# Shaping a minibinder against a bacterial structural protein

The target is a structural protein from Pseudomonadota, or possibly one domain of it.

Target sequence: MNKPALALAGLGLVYIIYRGSKMLAVDDVRGMRNKNPMNVVKTNIQWDGKTEGEDPTFETFKTYSYGIRAGAKLLVNYQKLYGINTVQGLINRYAPSHENPTSAYINHVAAAVGVAPDQPIDVQANLYKLVAAIIKFEIGAVPFSAWYIKNSIKELTA

Starting binder, a helical minibinder of 75 residues: SAEEFIKEFKEFIKEVHKEEGSLEDMTKKQQKKLMKMLKSMSPEELKALDKMLDEDPDLLFELAKAVMKIKKEAA

The two are predicted to dock like this:
């Protein structure tokens, strides 16, 4: 029996607060502020959806989808252009940093994909898992639905 | 119906963006209308809104901030 609006009063509101709380928990994280949840570093590349931002190191995008696509495109290009096909190789190229953060990063992504860090993979076949793992590491959460991420990268997985 | 709710909701968002720029800057009248819409949803309307917000995380952010602001000001 469907009790109409009164029986559902407050459930919609509580749900919106619940949904939004996950986003609000990370809304001040650098990658979220820049709409660049993969923290793509600034270069001369004219990314689709790239916009002016105040971050001196990382790109800024008009939407999260453009930022996600840009990071995914880098990973695909690392394999296509340079033959890089291991999680270790991909992360060393994507996020060159201190040994300790890089090792933790590599292990995190490798576990998410289900491979050893030095195991050869097809980047396009594993693109969603790679992207989601990188977002999780960079942001501390994945505040986007699987649909949103997959839709953002769908042209790269073909 | 859920389709009518989503259409009305989108029109409301569009009007607020046009008139105020952001849901965070709504007038008291607009705030009251938003809260009425959110508090009166059927299960089918809520499911449709959930899908819409899955597809538009910027709107989800903006809506959540606006609702939190309204609740804090009402306290």
């Amino acid at each position: 029996m469907n009790k109409p609006a009164l029986a559902l009063a407050g459930l919609g509101l509580v749900y919106i607060i619940y949904r939004g709380s996950k986003m609000l928990a990370v809304d001040d994280v650098r990658g979220m502020r820049n709409k660049n949840p993969m923290n793509v570093v600034k270069t001369n590349i004219q990314w689709d959806g790239k916009t002016e931002g105040e971050d001196p190191t990382f790109e800024t995008f008009k939407t999260y989808s453009y930022g996600i696509r840009a990071g995914a495109k880098l990973l695909v290009n690392y394999q296509k252009l340079y033959g890089i096909n291991t999680v270790q190789g991909l992360i060393n190229r994507y996020a060159p940093s201190h040994e300790n953060p890089t090792s933790a990063y590599i292990n995190h992504v490798a576990a998410a994909v289900g491979v050893a860090p030095d195991q050869p993979i097809d980047v396009q076949a594993n693109l969603y898992k790679l992207v989601a793992a990188i977002i999780k590491f960079e942001i501390g959460a994945v505040p986007f639905s699987a649909w949103y991420i997959k839709n953002s990268i769908k042209e790269l997985t073909a | 119906s859920a389709e009518e709710f989503i259409k009305e909701f989108k029109e409301f968002i569009k009007e607020v963006h046009k008139e105020e720029g952001s849901l965070e800057d709504m007038t008291k009248k607009q705030q009251k209308k938003l809260m009425k819409m959110l508090k009166s949803m059927s299960p089918e309307e809520l499911k449709a809104l959930d899908k819409m917000l899955d597809e538009d995380p910027d709107l989800l952010f903006e809506l959540a901030k606006a609702v939190m602001k309204i609740k804090k000001e009402a306290a």

The site centres on a largely hydrophobic target helix, from Ala9 to Leu24. Nearby lie the target's Asp27, Lys35 and Tyr64, and an aromatic stretch from Phe144 to Tyr148.

Every structure and binding outcome here is computed, not measured. Each variant changes the best binder so far, called the baseline.

## Along the target helix and its aromatic flank

Will the target be bound less tightly with lysine in place of Leu63?

Prediction: Yes, far less tightly. Leu63, in the binder's fourth helix, rests against target Ile16, and with lysine no reliable bound arrangement emerges. Burying a charge against a hydrophobic side chain is probably too costly.

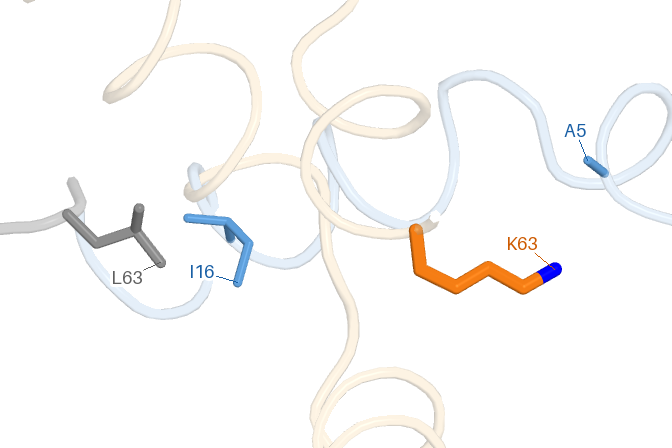
Lysine (orange) in place of Leu63 (gray), overlaid on the baseline pose, with target Ala5 and Ile16 in blue. Dashes in these pictures mark polar contacts in a single prediction; the text goes by what most predictions agree on, which may be fewer bonds.

Before we order proline in place of Leu53 and valine in place of Leu60, does the pair hurt binding?

Prediction: Yes, binding suffers greatly. In the baseline, third-helix Leu53 grazes target Ile16 and Arg19, while fourth-helix Leu60 lies against target Arg19 and Gly20. The variant cannot be placed with confidence. Proline may disrupt its helix and valine may reach too short, but neither change is tested alone.

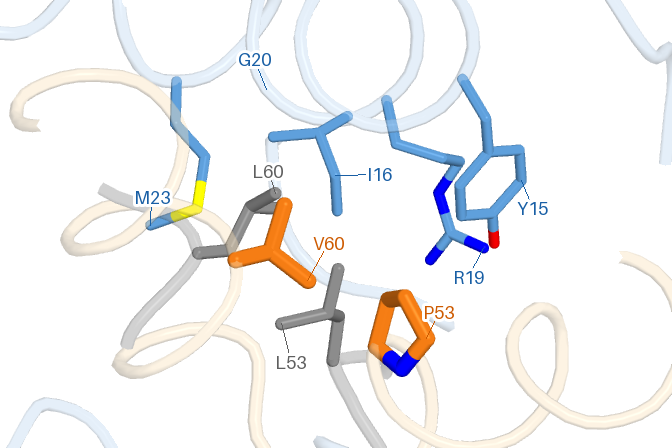
Proline in place of Leu53 and valine in place of Leu60, with target Ile16, Arg19 and Gly20.

Does the variant with tyrosine in place of Lys39 and methionine in place of Ser42 enhance binding?

Prediction: No, binding is about the same. Second-helix Lys39 only brushes the target, whereas tyrosine settles against target Ala9 and Gly10, with a hydrogen bond between its backbone and that of Gly10. Loop position 42 has no lasting contact either way. Binder Asp54 also gains a hydrogen bond to target Ser145, yet the additions bring no evident benefit, and the baseline stands.

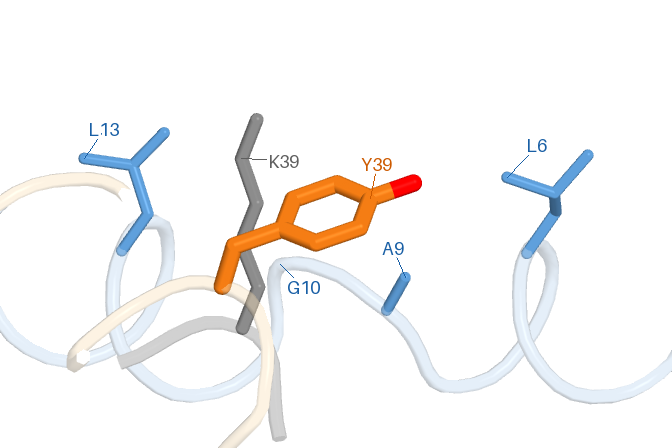
Tyrosine in place of Lys39, with target Ala9, Gly10 and Leu13.

Imagine tryptophan in place of Pro57 and glutamine in place of Ala64, both in the fourth helix. How would affinity compare?

Prediction: Far lower, with no dependable pose. Binder Pro57 nestles among target Tyr64, Phe144 and Tyr148, and binder Ala64 faces target Gly20 and Leu24. Tryptophan may crowd the first site, or polar glutamine may suit the second poorly.

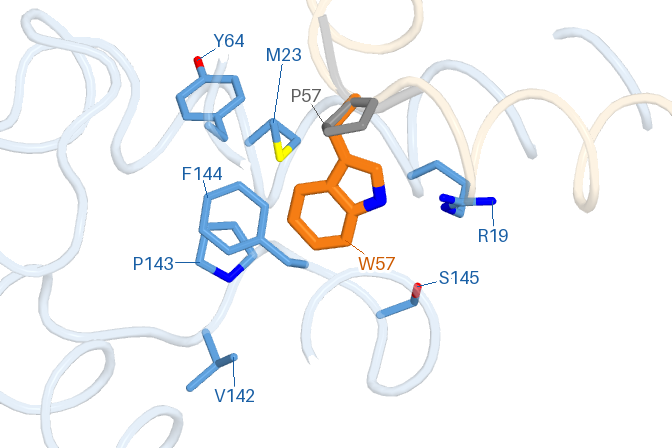
Tryptophan in place of Pro57, overlaid on the baseline pose, with target Met23, Tyr64 and Phe144.

## The binder's third helix

How does lysine in place of Asp50 change binding?

Prediction: It boosts binding, and this variant becomes the baseline. Aspartate hydrogen-bonds to target Tyr15 and Arg19 and forms a salt bridge with the latter; lysine keeps only the packing against Tyr15. Elsewhere, binder Leu38 gains target Leu13, binder Leu53 gains target Tyr15, and binder Leu46 moves from target Tyr15 to Leu11. Binder Leu60 and Ala64 lose target Gly20 and Leu24, respectively. The repacking may outweigh the lost polar bonds, but the contacts do not clearly explain the gain.

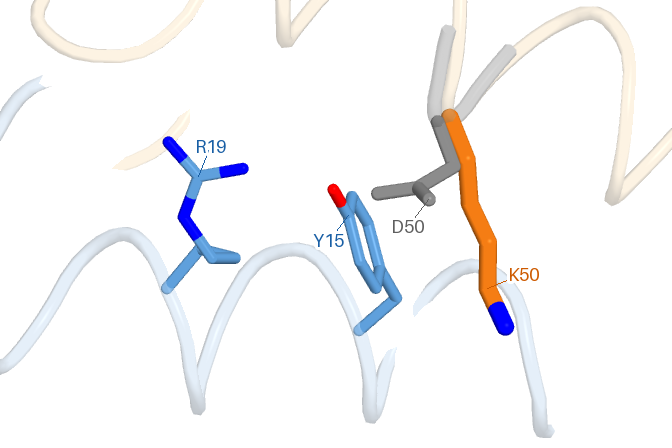
Lysine in place of Asp50, with target Tyr15 and Arg19.

Will the target be held less tightly with serine in place of Leu46?

Prediction: No, about equally tightly. Serine still touches target Leu11 and adds a hydrogen bond to the backbone of target Gly12, while binder Leu53 loses target Tyr15. These effects may cancel, and the baseline keeps leucine.

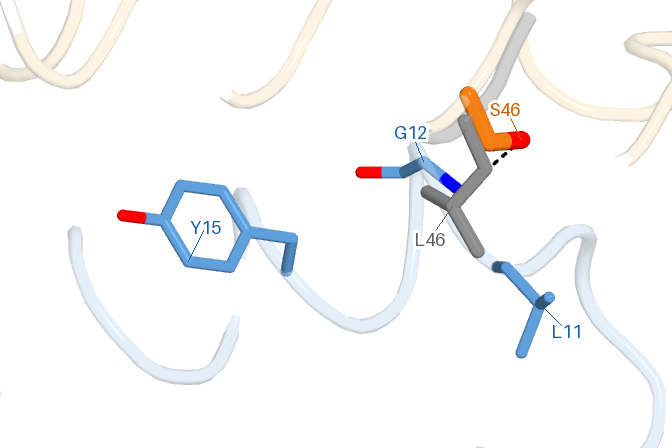
Serine in place of Leu46, with target Leu11, Gly12 and Tyr15.

## The binder's fourth and second helices

Before phenylalanine in place of Leu63 and isoleucine in place of Lys71 go on the order sheet, do they hurt binding?

Prediction: Yes, binding suffers. These fourth-helix positions keep their respective target partners, Ile16 and Ile17, but binder Met41 loses target Gly12 and binder Met68 loses target Leu24. The new shapes may shift the fit, though neither change can be singled out.

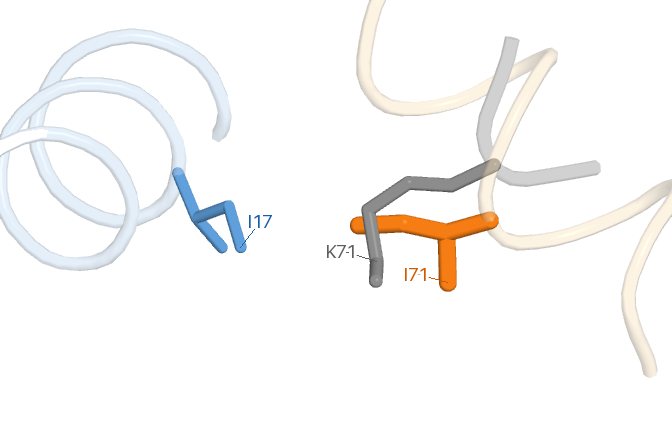
Isoleucine in place of Lys71, with target Ile17.

Does arginine in place of Lys36 enhance binding?

Prediction: No, binding is essentially unaltered. This second-helix position keeps its positive charge, and neither side chain consistently reaches the target.

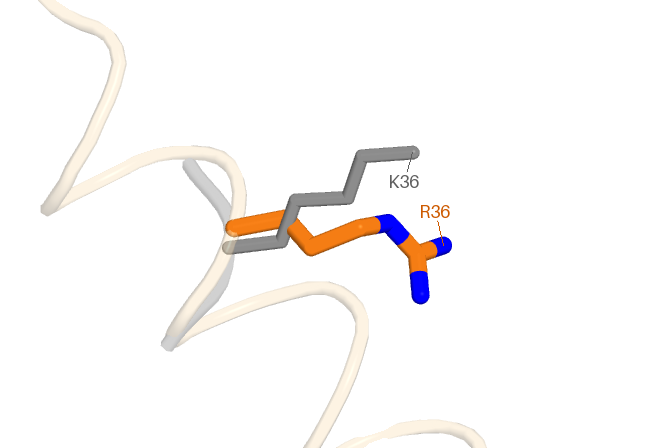
Arginine in place of Lys36, with no target residue close enough to draw.

Picture the baseline with serine in place of Asp58 and phenylalanine in place of Lys65. How would its affinity compare?

Prediction: Lower. Fourth-helix Asp58 forms a salt bridge with target Lys35, whereas serine only skims target Lys35 and Tyr64. Binder position 65 meets target Leu24 either way, and binder Leu53 loses target Ile16. The missing charge pair is a plausible cause, but the changes are not separated.

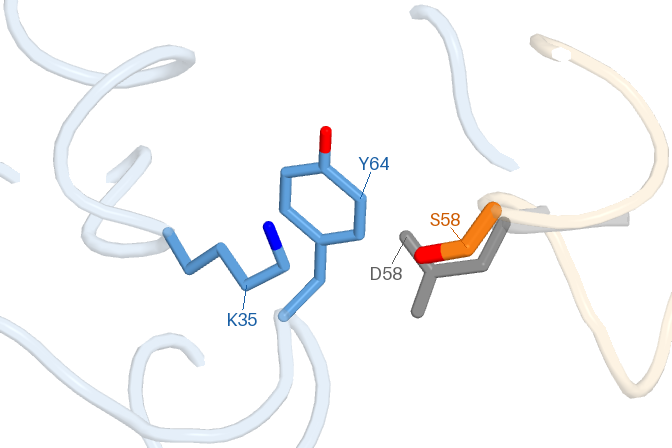
Serine in place of Asp58, with target Lys35 and Tyr64.

Briefly, what does alanine in place of Ser40 do to binding?

Prediction: It leaves binding much as it is. Neither residue makes steady target contact from this second-helix position, so the hydroxyl seems dispensable.

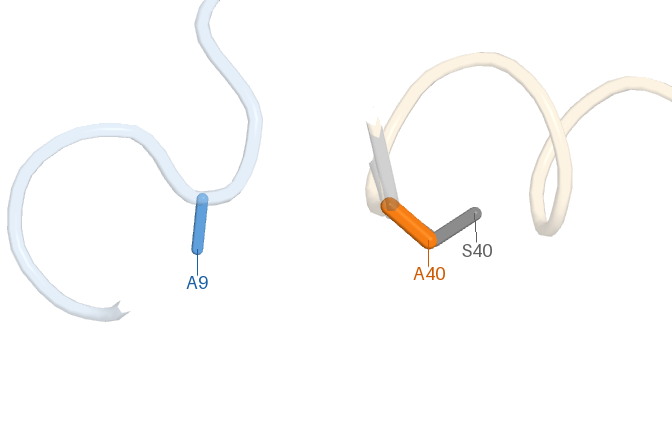
Alanine in place of Ser40, with target Ala9.

## Around the target's Gly20 and Trp147

Will the target be bound less tightly with serine in place of Leu46 and phenylalanine in place of Ala64?

Prediction: No, far more tightly, and both changes join Lys50 in the baseline. Where alanine touches only target Gly20, phenylalanine spreads across target Ile16, Ile17, Gly20, Ser21 and Leu24. Glycine has no side chain, so it probably leaves a hollow that the ring fills.

Binder Ser46 scarcely reaches target Leu11 and Gly12, and binder Met35, Leu53 and Leu60 lose target Leu13, Tyr15 and Met23, respectively. Since the serine alone is neutral on the same baseline, phenylalanine likely supplies the gain.

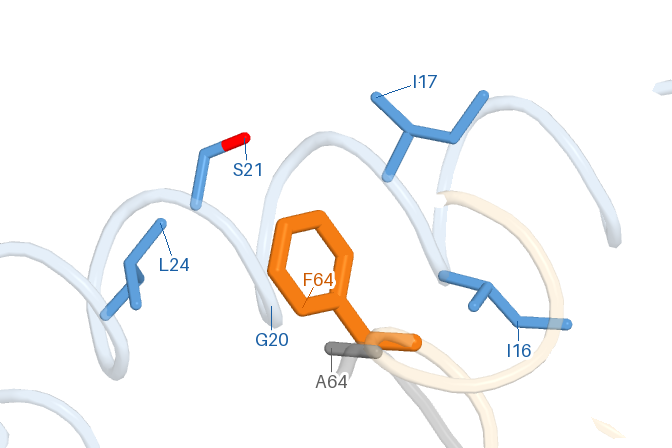
Phenylalanine in place of Ala64, with target Ile16, Ile17, Gly20, Ser21 and Leu24.

Before we order proline in place of Val67, does it hurt binding?

Prediction: Yes, severely. Valine rests on target Leu13, and with proline no convincing complex emerges. Lacking a backbone amide hydrogen, proline probably distorts the fourth helix, which carries much of the interface.

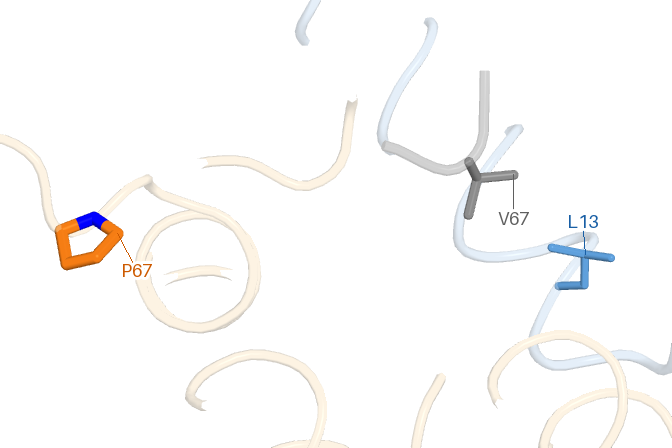
Proline in place of Val67, overlaid on the baseline pose, with target Leu13.

Does proline in place of Glu55 enhance binding?

Prediction: No, binding is about the same. Both residues lean on target Trp147, though binder Asp54 loses its packing against target Ser145. Proline may be tolerated because it sits at the end of the third helix.

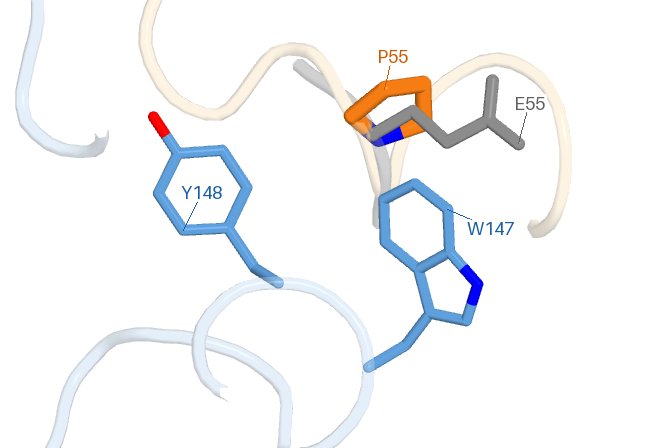
Proline in place of Glu55, with target Trp147 and Tyr148.

Imagine a binder that differs from the baseline only by glutamine in place of Phe64. How would its affinity compare?

Prediction: Far lower. The ring covering the surface around target Gly20 is gone, and no trustworthy pose remains. A flexible polar amide seems a poor match for this patch. Glutamine could therefore account for the earlier loss alongside tryptophan at binder position 57, leaving that tryptophan's effect unknown.

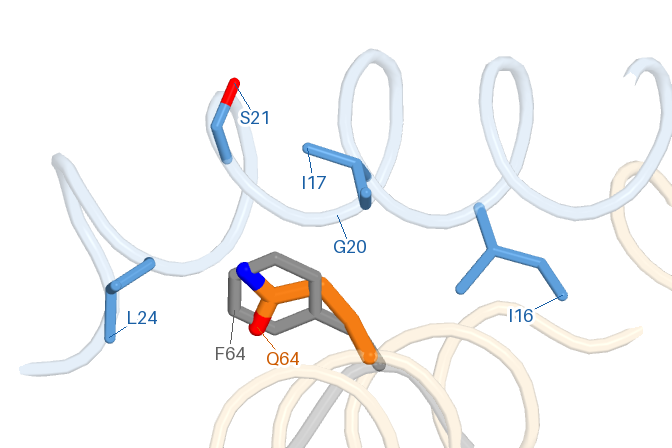
Glutamine in place of Phe64, with target Ile16, Ile17, Gly20, Ser21 and Leu24.

## On either side of the glycine patch

How, in short, does phenylalanine in place of Leu38 change binding?

Prediction: It leaves binding roughly as it is. From the second helix, the ring keeps leucine's contact with target Ile16 and adds target Leu13. There appears to be room for extra bulk but little reward.

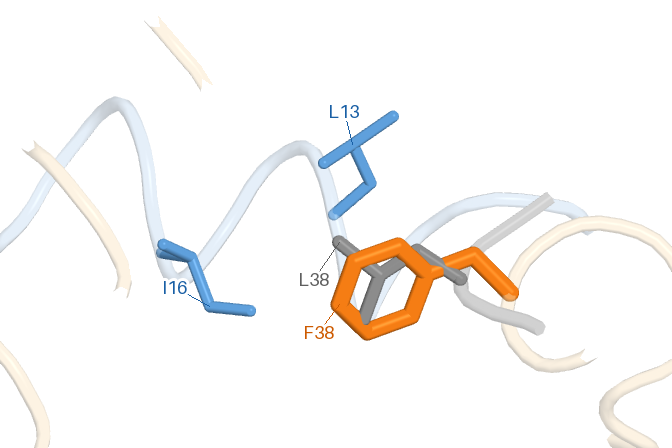
Phenylalanine in place of Leu38, with target Leu13 and Ile16.

Will the target be held less tightly with asparagine in place of Phe61?

Prediction: Yes, far less tightly. This fourth-helix ring presses against target Met23, Leu24 and Asp27, while asparagine merely grazes Met23 and Asp27. Binder Met35 and Lys39 pick up target Leu13, apparently too little to replace the lost hydrophobic packing.

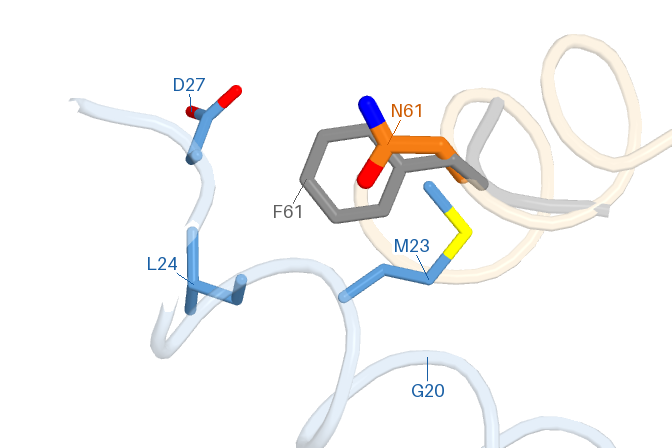
Asparagine in place of Phe61, with target Met23, Leu24 and Asp27.

Before methionine in place of Glu55 goes on the order sheet, does it hurt binding?

Prediction: No, it is essentially neutral, and the baseline stands. Methionine keeps the contact with target Trp147, while binder Met35 gains target Leu13 and binder Asp58 gains target Tyr64. Glutamate, proline and methionine fare alike, suggesting that this position needs no charge.

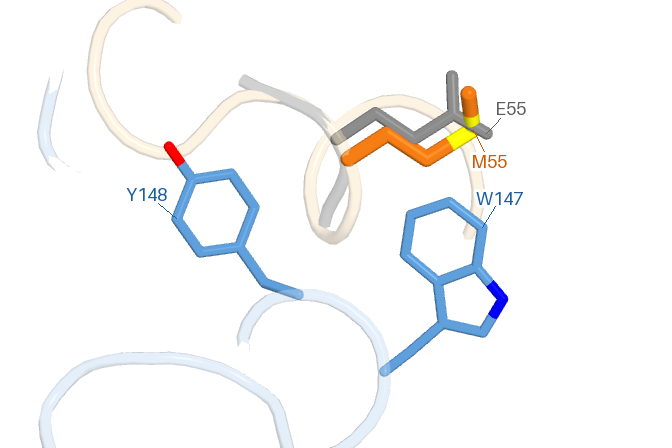
Methionine in place of Glu55, with target Trp147 and Tyr148.

## The whole interface

The best design carries serine in place of Leu46, lysine in place of Asp50 and phenylalanine in place of Ala64. Its interface is confidently modelled, and its predicted binding is far better than the starting binder's.

Final sequence: SAEEFIKEFKEFIKEVHKEEGSLEDMTKKQQKKLMKMLKSMSPEESKALKKMLDEDPDLLFELFKAVMKIKKEAA

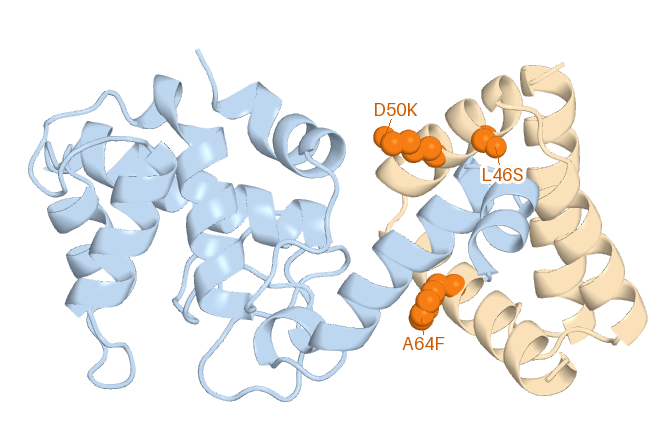
The final complex, with the target pale blue, the binder pale orange and the binder's changed Ser46, Lys50 and Phe64 as orange spheres.

The predictions favor an unbroken fourth helix presenting a hydrophobic face to the target helix. Binder Phe64, over target Gly20, and binder Phe61, against target Met23 and Leu24, have the clearest support, with binder Leu63 on target Ile16 and Val67 on target Leu13. Beside target Tyr15, lysine is preferred to aspartate at binder position 50.

The binder's Leu53, Pro57, Leu60 and salt-bridging Asp58 seem worth keeping, though that evidence comes from paired changes. Binder positions 36, 38, 39, 40, 42, 46 and 55 tolerate the replacements tried. The changes to avoid, according to the predictions, are a charge like lysine's at binder position 63, polar amides at 61 or 64, and proline in the middle of the fourth helix.